A single tyrosine marks the surface studied here, lying in a loop among hydrophobic and charged neighbours. It belongs to a CD2-associated protein-like sequence from Clupeocephala, possibly one domain of a larger protein.

Target: MEVLVLLDFEATMSDELTVHVGDVVKNVSKGKEEGWLEGELRGKRGMFPSNFAKEVPVYLIGDSNREPRSMRKCKFPL

The binder is a 121-residue nanobody that initially has no reliably predicted binding pose.

Starting design: EVQLVESGGGLVQPGGSLRLSCAASGRTDGTIFYGWFRQAPGKGRELVASIFPIEGSLYYPDSVEGRFTISRDNAKRMVYLQMNSLRAEDTAVYYCAALSYDSSHGLEMYWGQGTQVTVSS

All structures and outcomes below are computational estimates, and none has been measured. Each round mutates the reference, the best design so far, and is compared with it. Residues are numbered sequentially along each chain, without an antibody numbering scheme.

## Round 1: Ile54Tyr and Met109Gln

Ile54Tyr puts an aromatic ring in CDR2, and Met109Gln makes a CDR3 side chain polar. Neither original residue has contacts that can be assigned. Predicted affinity decreases, and the starting design remains the reference. The variant also lacks a dependable pose, so there is no structural explanation.

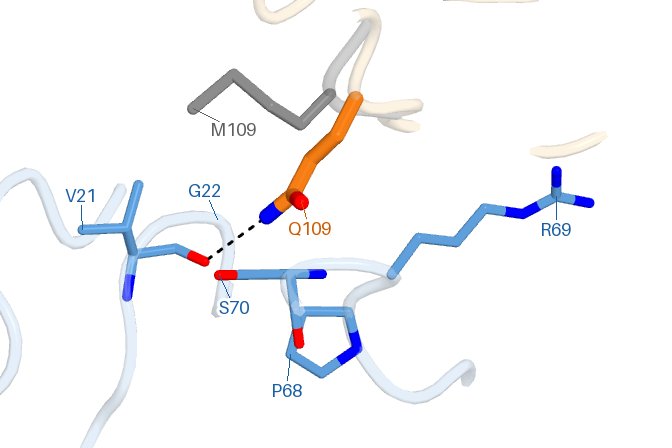
Met109Gln near target Val21, Gly22 and Pro68 to Ser70, with the old binder overlaid on the new pose; close-ups show old side chains in gray, new ones in orange and target residues in blue. Here and below, any dashes link polar atoms that lie close in one sampled model; the discussion ignores those that don't recur across predictions.

## Round 2: Phe33Lys and His105Asn

Phe33Lys trades a CDR1 ring for a positive charge, while His105Asn shortens a polar CDR3 residue. Their original partners are unknown. Predicted affinity is lower, and both mutations are dropped. With the pose still uncertain, neither can be singled out.

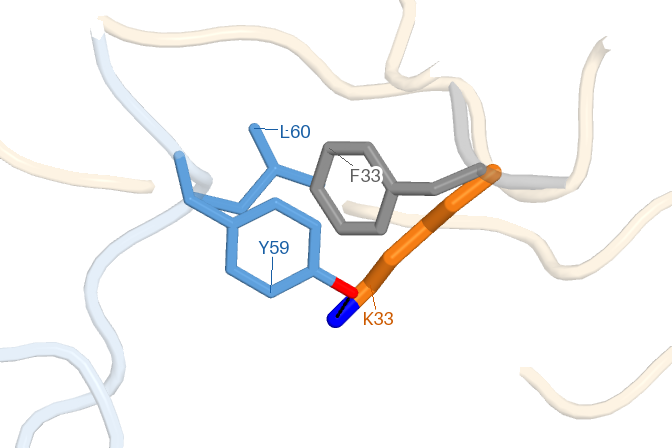
Phe33Lys near target Tyr59 and Leu60, with the old binder overlaid.

## Round 3: Tyr59Arg and Leu99Val

The binder's Tyr59Arg adds charge to CDR2, and Leu99Val trims a hydrophobic side chain in CDR3, again at positions without established contacts. The modelled interface deteriorates, leaving the reference unchanged. No credible pose emerges to show why.

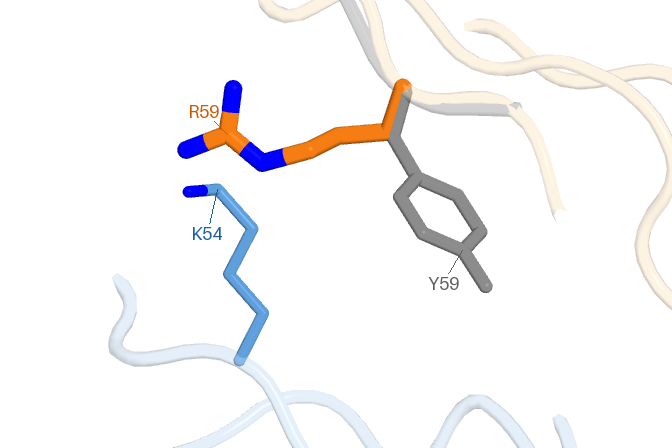
The binder's Tyr59Arg near target Lys54, with the old binder overlaid.

## Round 4: Phe52Trp and Ile54His

Phe52Trp enlarges one CDR2 ring and Ile54His introduces another, where no contacts are yet defined. Predicted affinity increases, and this variant becomes the reference.

A well-defined pose now appears. Trp52 rests against target Leu4 and Pro57, and His54 against target Tyr59. The broad indole plausibly covers a hydrophobic patch while the imidazole offers the tyrosine a flat partner, although their contributions cannot be separated.

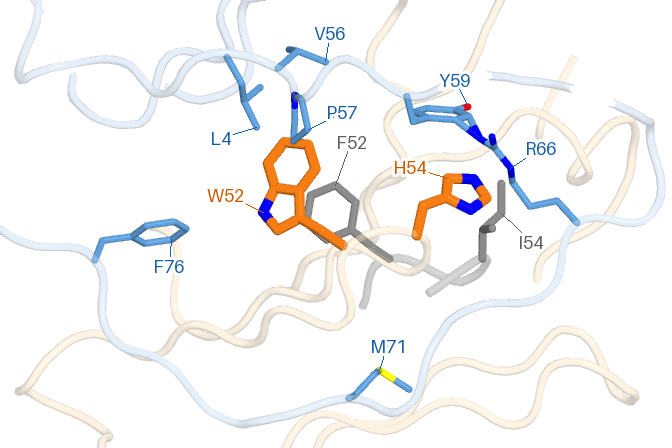
Phe52Trp and Ile54His with target residues including Leu4, Val56, Pro57 and Tyr59.

## Round 5: Leu58Tyr and Leu99Ile

Leu58Tyr alters a CDR2 residue with no persistent target contact. Leu99Ile reshapes the CDR3 side chain lying against target Val56. Predicted affinity falls sharply, and the pair is discarded. The pose is no longer reliable. Branching nearer the backbone may spoil the fit at position 99, but the larger residue at 58 could also be responsible.

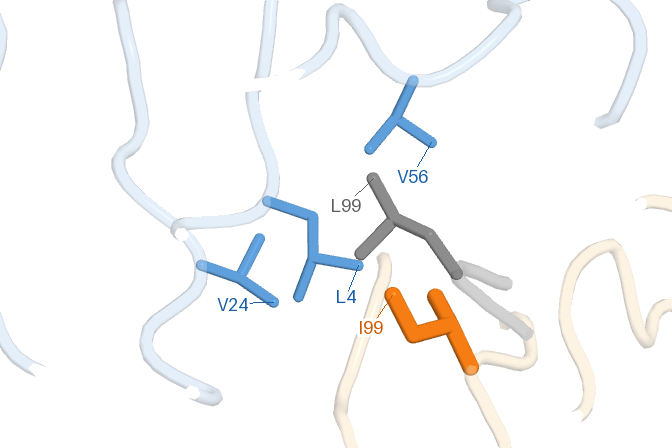
Leu99Ile with target Leu4, Val24 and Val56.

## Round 6: Ser57Thr

Ser57Thr adds a methyl group to a CDR2 residue that grazes target Cys74. Predicted affinity is essentially unchanged, so the reference keeps serine. The binder shifts and Thr57 finds no lasting partner, suggesting that the original contact matters little in this setting.

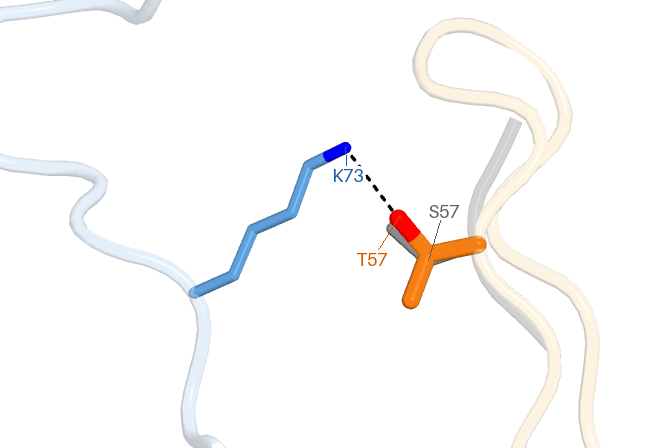
Ser57Thr near target Lys73, with the old binder overlaid.

## Round 7: Ser57Pro and Leu107Asn

Ser57Pro stiffens the same position beside target Cys74. In CDR3, Leu107Asn replaces a residue that contacts target Glu2, Val24 and Val56 and hydrogen-bonds through its backbone to Lys26. The modelled interface is about as good as before, and neither mutation is retained.

In a shifted pose, Pro57 has no regular contact. Asn107 loses the packing but keeps the bond to target Lys26 and adds backbone and side-chain hydrogen bonds to Glu2. The polar gains may offset the hydrophobic losses.

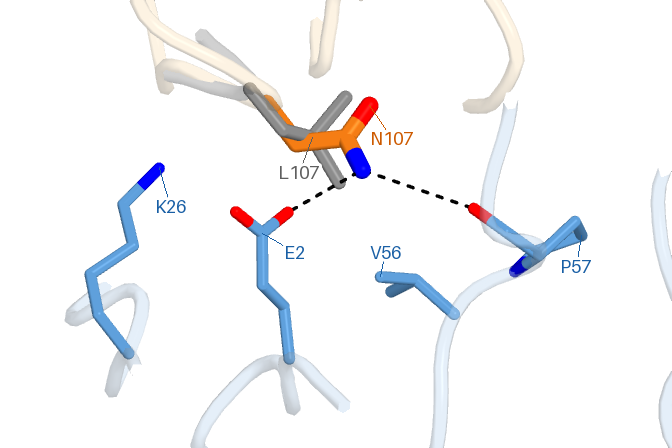
Leu107Asn with target Glu2, Lys26, Val56 and Pro57, with the old binder overlaid.

## Round 8: Phe33Trp and His54Ser

Phe33Trp enlarges the CDR1 ring on target Leu4, and His54Ser removes the CDR2 ring on target Tyr59. Predicted affinity decreases, and the reference stands.

The binder moves, with Trp33 still on target Leu4. Trp33 and Trp52 now both pack against the target's terminal Leu78 and hydrogen-bond to its backbone, as does Ser50 for the hydrogen bond alone. Ser54 makes no stable contact. New bonds to a possibly mobile chain end may be poor compensation for releasing the tyrosine.

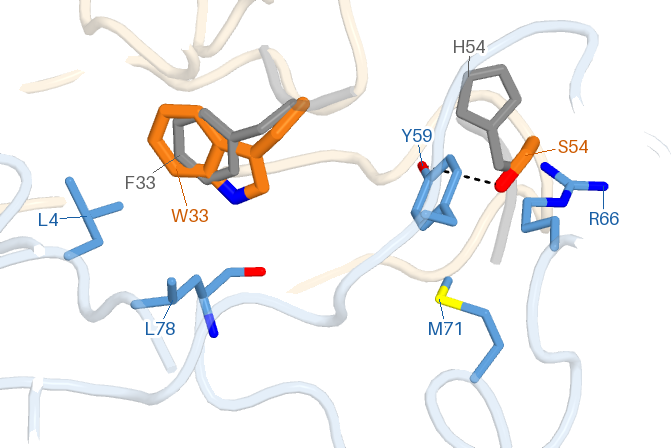
His54Ser and Phe33Trp with target residues including Leu4, Tyr59 and Leu78, with the old binder overlaid.

## Round 9: Ile51Val

Ile51Val shortens a CDR2 residue that has no consistent target contact. Predicted affinity holds level, and isoleucine stays. Val51 is likewise unengaged, while a change of pose brings the binder's Met109 against target Gly22 without evident benefit.

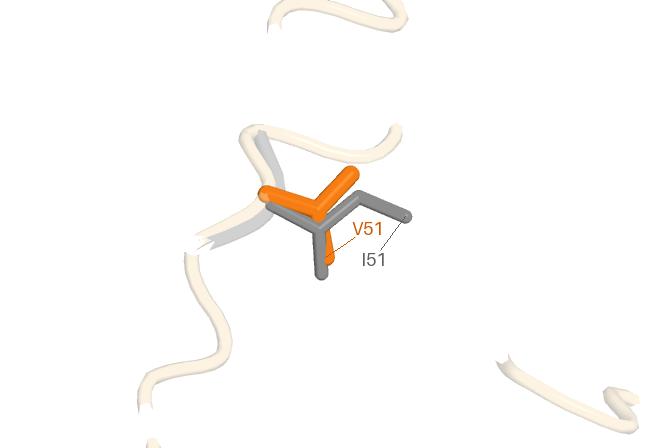
Ile51Val with the old binder overlaid and no target residue near enough to draw.

## Round 10: Pro53Ile and Leu107Phe

Pro53Ile frees the CDR2 backbone at a position without lasting target contact. Leu107Phe places a ring where leucine meets target Glu2, Val24 and Val56 and forms a backbone bond to Lys26. The modelled interface improves, and both mutations enter the reference.

Ile53 remains unengaged, and Phe107 keeps only the Val56 packing and Lys26 bond. As the pose adjusts, however, binder Ile32 reaches target Pro57, Leu99 reaches Leu4, and Met109 reaches Gly22. The gain may come from better overall seating, to which either mutation could contribute.

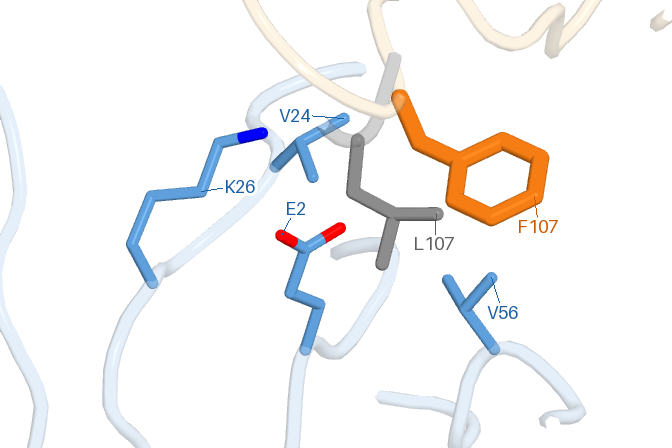
Leu107Phe with target Glu2, Val24, Lys26 and Val56.

## Round 11: Ile32Pro

Ile32Pro constrains CDR1 at a residue lying against target Pro57. Predicted affinity is higher, making this the new reference.

Pro32 only brushes target Val56 and Pro57, but contacts form elsewhere. The binder's Tyr59 meets target Phe76, the Phe107 backbone hydrogen-bonds to target Glu2, and Glu108 forms a salt bridge with target Lys26. Proline probably acts through loop shape, helping distant residues settle into place.

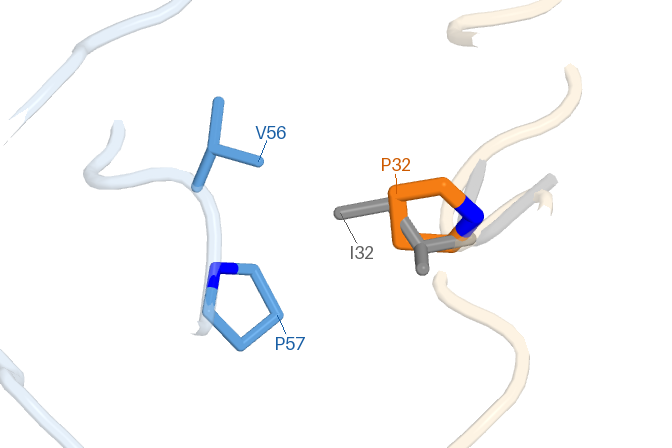
Ile32Pro with target Val56 and Pro57, with the old binder overlaid.

## Round 12: Phe33Asp

Phe33Asp substitutes a short acid for the CDR1 ring covering target Leu4. Predicted affinity drops steeply, and phenylalanine is retained. The variant has no trustworthy pose. This single mutation argues that position 33 needs a nonpolar surface, since a carboxylate beside leucine would give up water without gaining a polar partner.

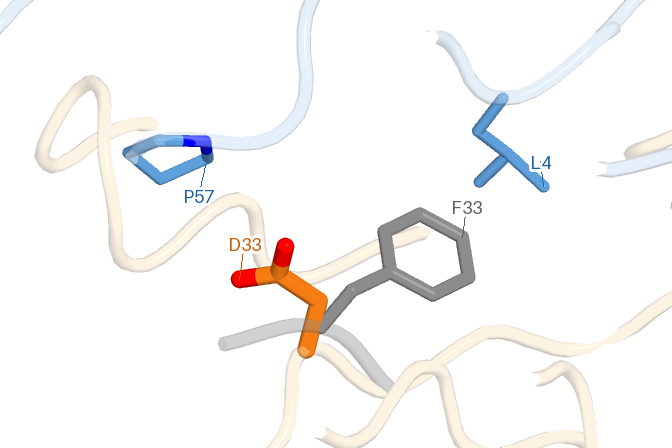
Phe33Asp near target Leu4 and Pro57, with the variant overlaid on the earlier pose.

## Round 13: Gly30Ala and His54Asp

Gly30Ala adds a methyl group at an unengaged CDR1 position, while His54Asp replaces the CDR2 ring against target Tyr59. The modelled interface deteriorates, and neither is carried forward. After a shift in pose, Ala30 just reaches target Ile61 and Asp54 has no steady partner. As with serine at 54, losing the tyrosine contact is a plausible cause, though again a second mutation is present.

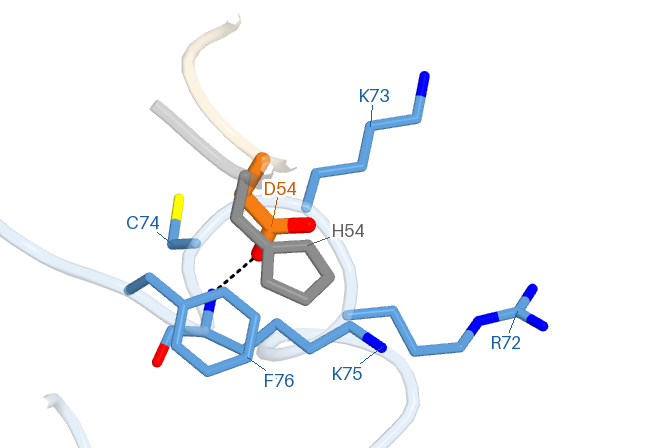
His54Asp near target Arg72 to Phe76, with the old binder overlaid.

## Round 14: Gly30Asn and Tyr101Leu

Gly30Asn in CDR1 and Tyr101Leu in CDR3 both change residues without sustained target contacts. There is no appreciable change in predicted affinity, and the reference is kept. The pose moves, and the Asn30 backbone hydrogen-bonds to target Ser64 while Leu101 stays unengaged. Framework Leu47 loses target Leu6, perhaps cancelling the gain.

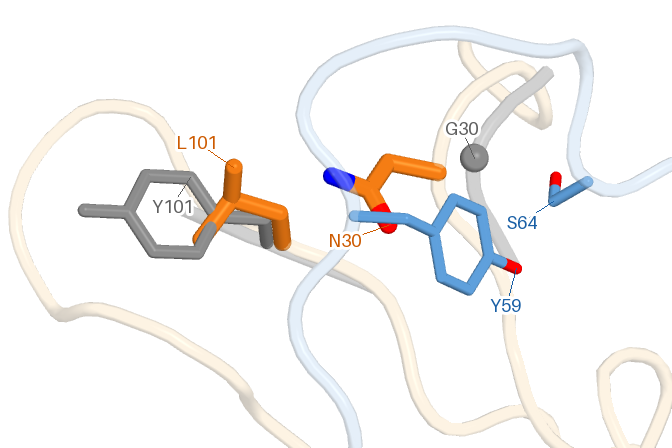
Gly30Asn and Tyr101Leu with target Tyr59 and Ser64, with the old binder overlaid.

## Round 15: His54Ile and Gly106Arg

His54Ile restores the original CDR2 residue opposite target Tyr59. Gly106Arg inserts a long, positive side chain where CDR3 skims target Glu2 and Lys26. Predicted affinity is much lower, and the pair is set aside.

Ile54 still contacts the tyrosine in a shifted pose. Arg106 only grazes target Glu2, Lys26 and Asn27, and binder His105 loses its backbone bond to Lys26. Arginine may disturb a turn that suits glycine, or isoleucine may be an inferior partner for the ring.

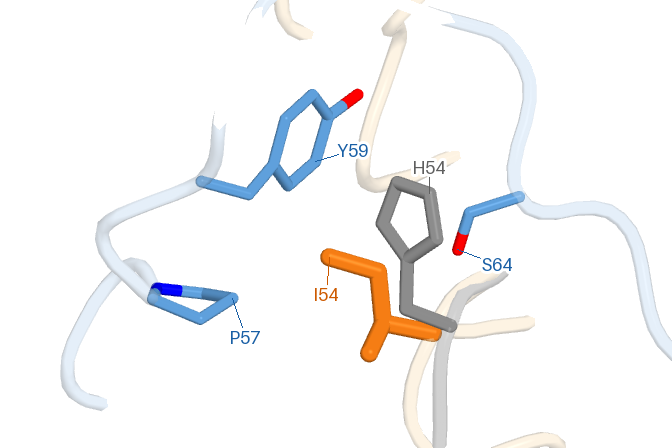
His54Ile with target Pro57, Tyr59 and Ser64, with the old binder overlaid.

## Round 16: Ser57Thr and His105Ser

Ser57Thr returns to a CDR2 position that now lacks a regular contact. His105Ser shrinks a CDR3 residue whose backbone bonds to target Lys26. Predicted affinity increases, and the reference takes both mutations.

Ser105 preserves that bond. The pose shifts, Thr57 packs against target Cys74, and binder Leu58 against Met71. Binder Gly56 and Leu58 form backbone hydrogen bonds with the backbone of target Arg72, while Met109 leaves target Gly22. This strand-like pairing likely explains the gain. Threonine favours extended backbones, but it made no difference in round 6, so any benefit probably depends on Ser105 or the intervening mutations.

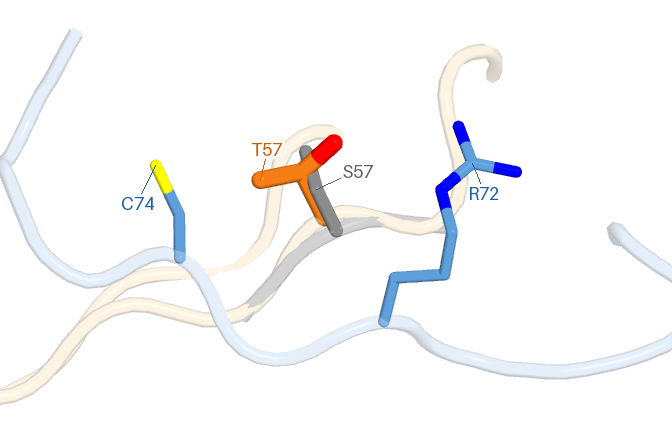
Ser57Thr with target Arg72 and Cys74, with the old binder overlaid.

## Round 17: Asp29Gln and Gly106His

Asp29Gln neutralises a CDR1 residue lightly touching target Asn65. Gly106His adds a ring at the edge of target Glu2 and Lys26. Predicted affinity is lower, so the reference is unaltered.

Gln29 has no persistent contact, whereas His106 packs against both neighbours and hydrogen-bonds to Glu2. Meanwhile, binder Gly56 loses its bond to target Arg72, Thr57 loses Cys74, and Leu58 loses Met71. A local gain seems to be outweighed by loosening CDR2, though either mutation could be the cause.

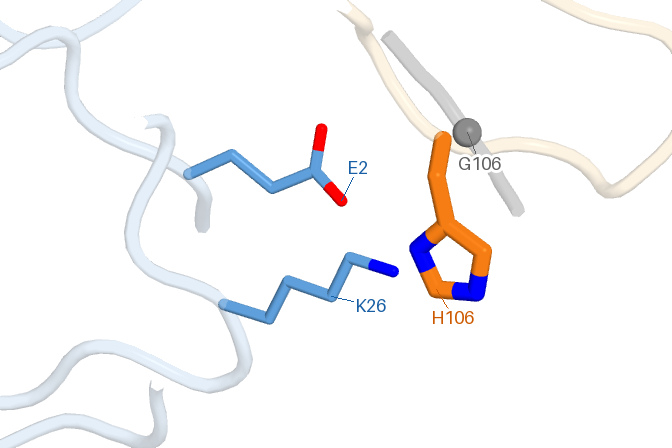
Gly106His with target Glu2 and Lys26.

## Round 18: Leu99Phe

Leu99Phe enlarges the CDR3 side chain lying against target Leu4 and Val56. The modelled interface deteriorates severely, and leucine stays. No reliable pose remains, suggesting that the ring does not fit. Valine and isoleucine also fared badly here, albeit in paired mutations, so shape appears to matter beyond hydrophobicity.

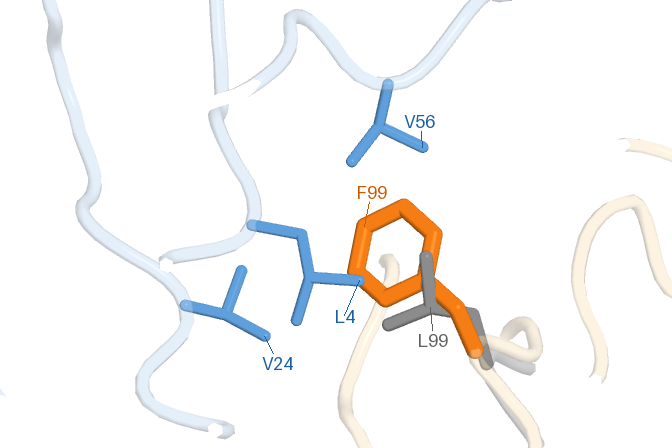
Leu99Phe near target Leu4, Val24 and Val56, with the variant overlaid on the earlier pose.

## What the target asks of a binder

The best design comes from round 16 and carries Ile32Pro, Phe52Trp, Pro53Ile, Ile54His, Ser57Thr, His105Ser and Leu107Phe. Its interface is confidently modelled, and its predicted affinity is far higher than at the start.

Final design: EVQLVESGGGLVQPGGSLRLSCAASGRTDGTPFYGWFRQAPGKGRELVASIWIHEGTLYYPDSVEGRFTISRDNAKRMVYLQMNSLRAEDTAVYYCAALSYDSSSGFEMYWGQGTQVTVSS

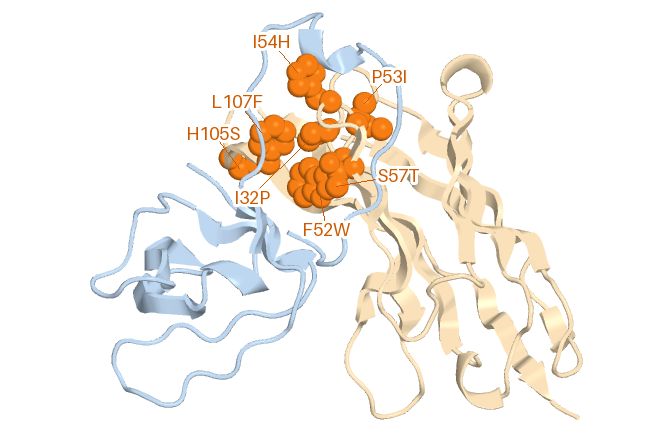
The final complex, with the target pale blue, the binder pale orange and side chains that differ from the start as orange spheres.

The predictions favour a closely fitted hydrophobic centre. Binder Phe33, Trp52, Leu99 and Met109 surround target Leu4, while Trp52, Leu99 and Phe107 cover Val56. Target Tyr59 is met by binder Pro32 and His54, a rigid loop residue and a flat ring.

Along the target's tail, the models favour an extended CDR2. Binder Gly56 and Leu58 pair with the target backbone at Arg72, and Leu58 also at Cys74. Binder Thr57 packs on Cys74, and the binder's Tyr59 lies against target Lys75, Phe76 and Pro77. At the polar rim, CDR3 offers backbone hydrogen bonds to target Glu2 and Lys26, and binder Glu55, Glu65 and Glu108 form salt bridges with target Lys54, Lys73 and Lys26, respectively.

The predictions weigh most clearly against aspartate at binder position 33 and phenylalanine at 99. Less certainly, because the mutations came in pairs, they discourage replacing His54 or putting a bulky residue at Gly106. They favour new contacts only where the hydrophobic centre and the backbone bonds around it stay intact.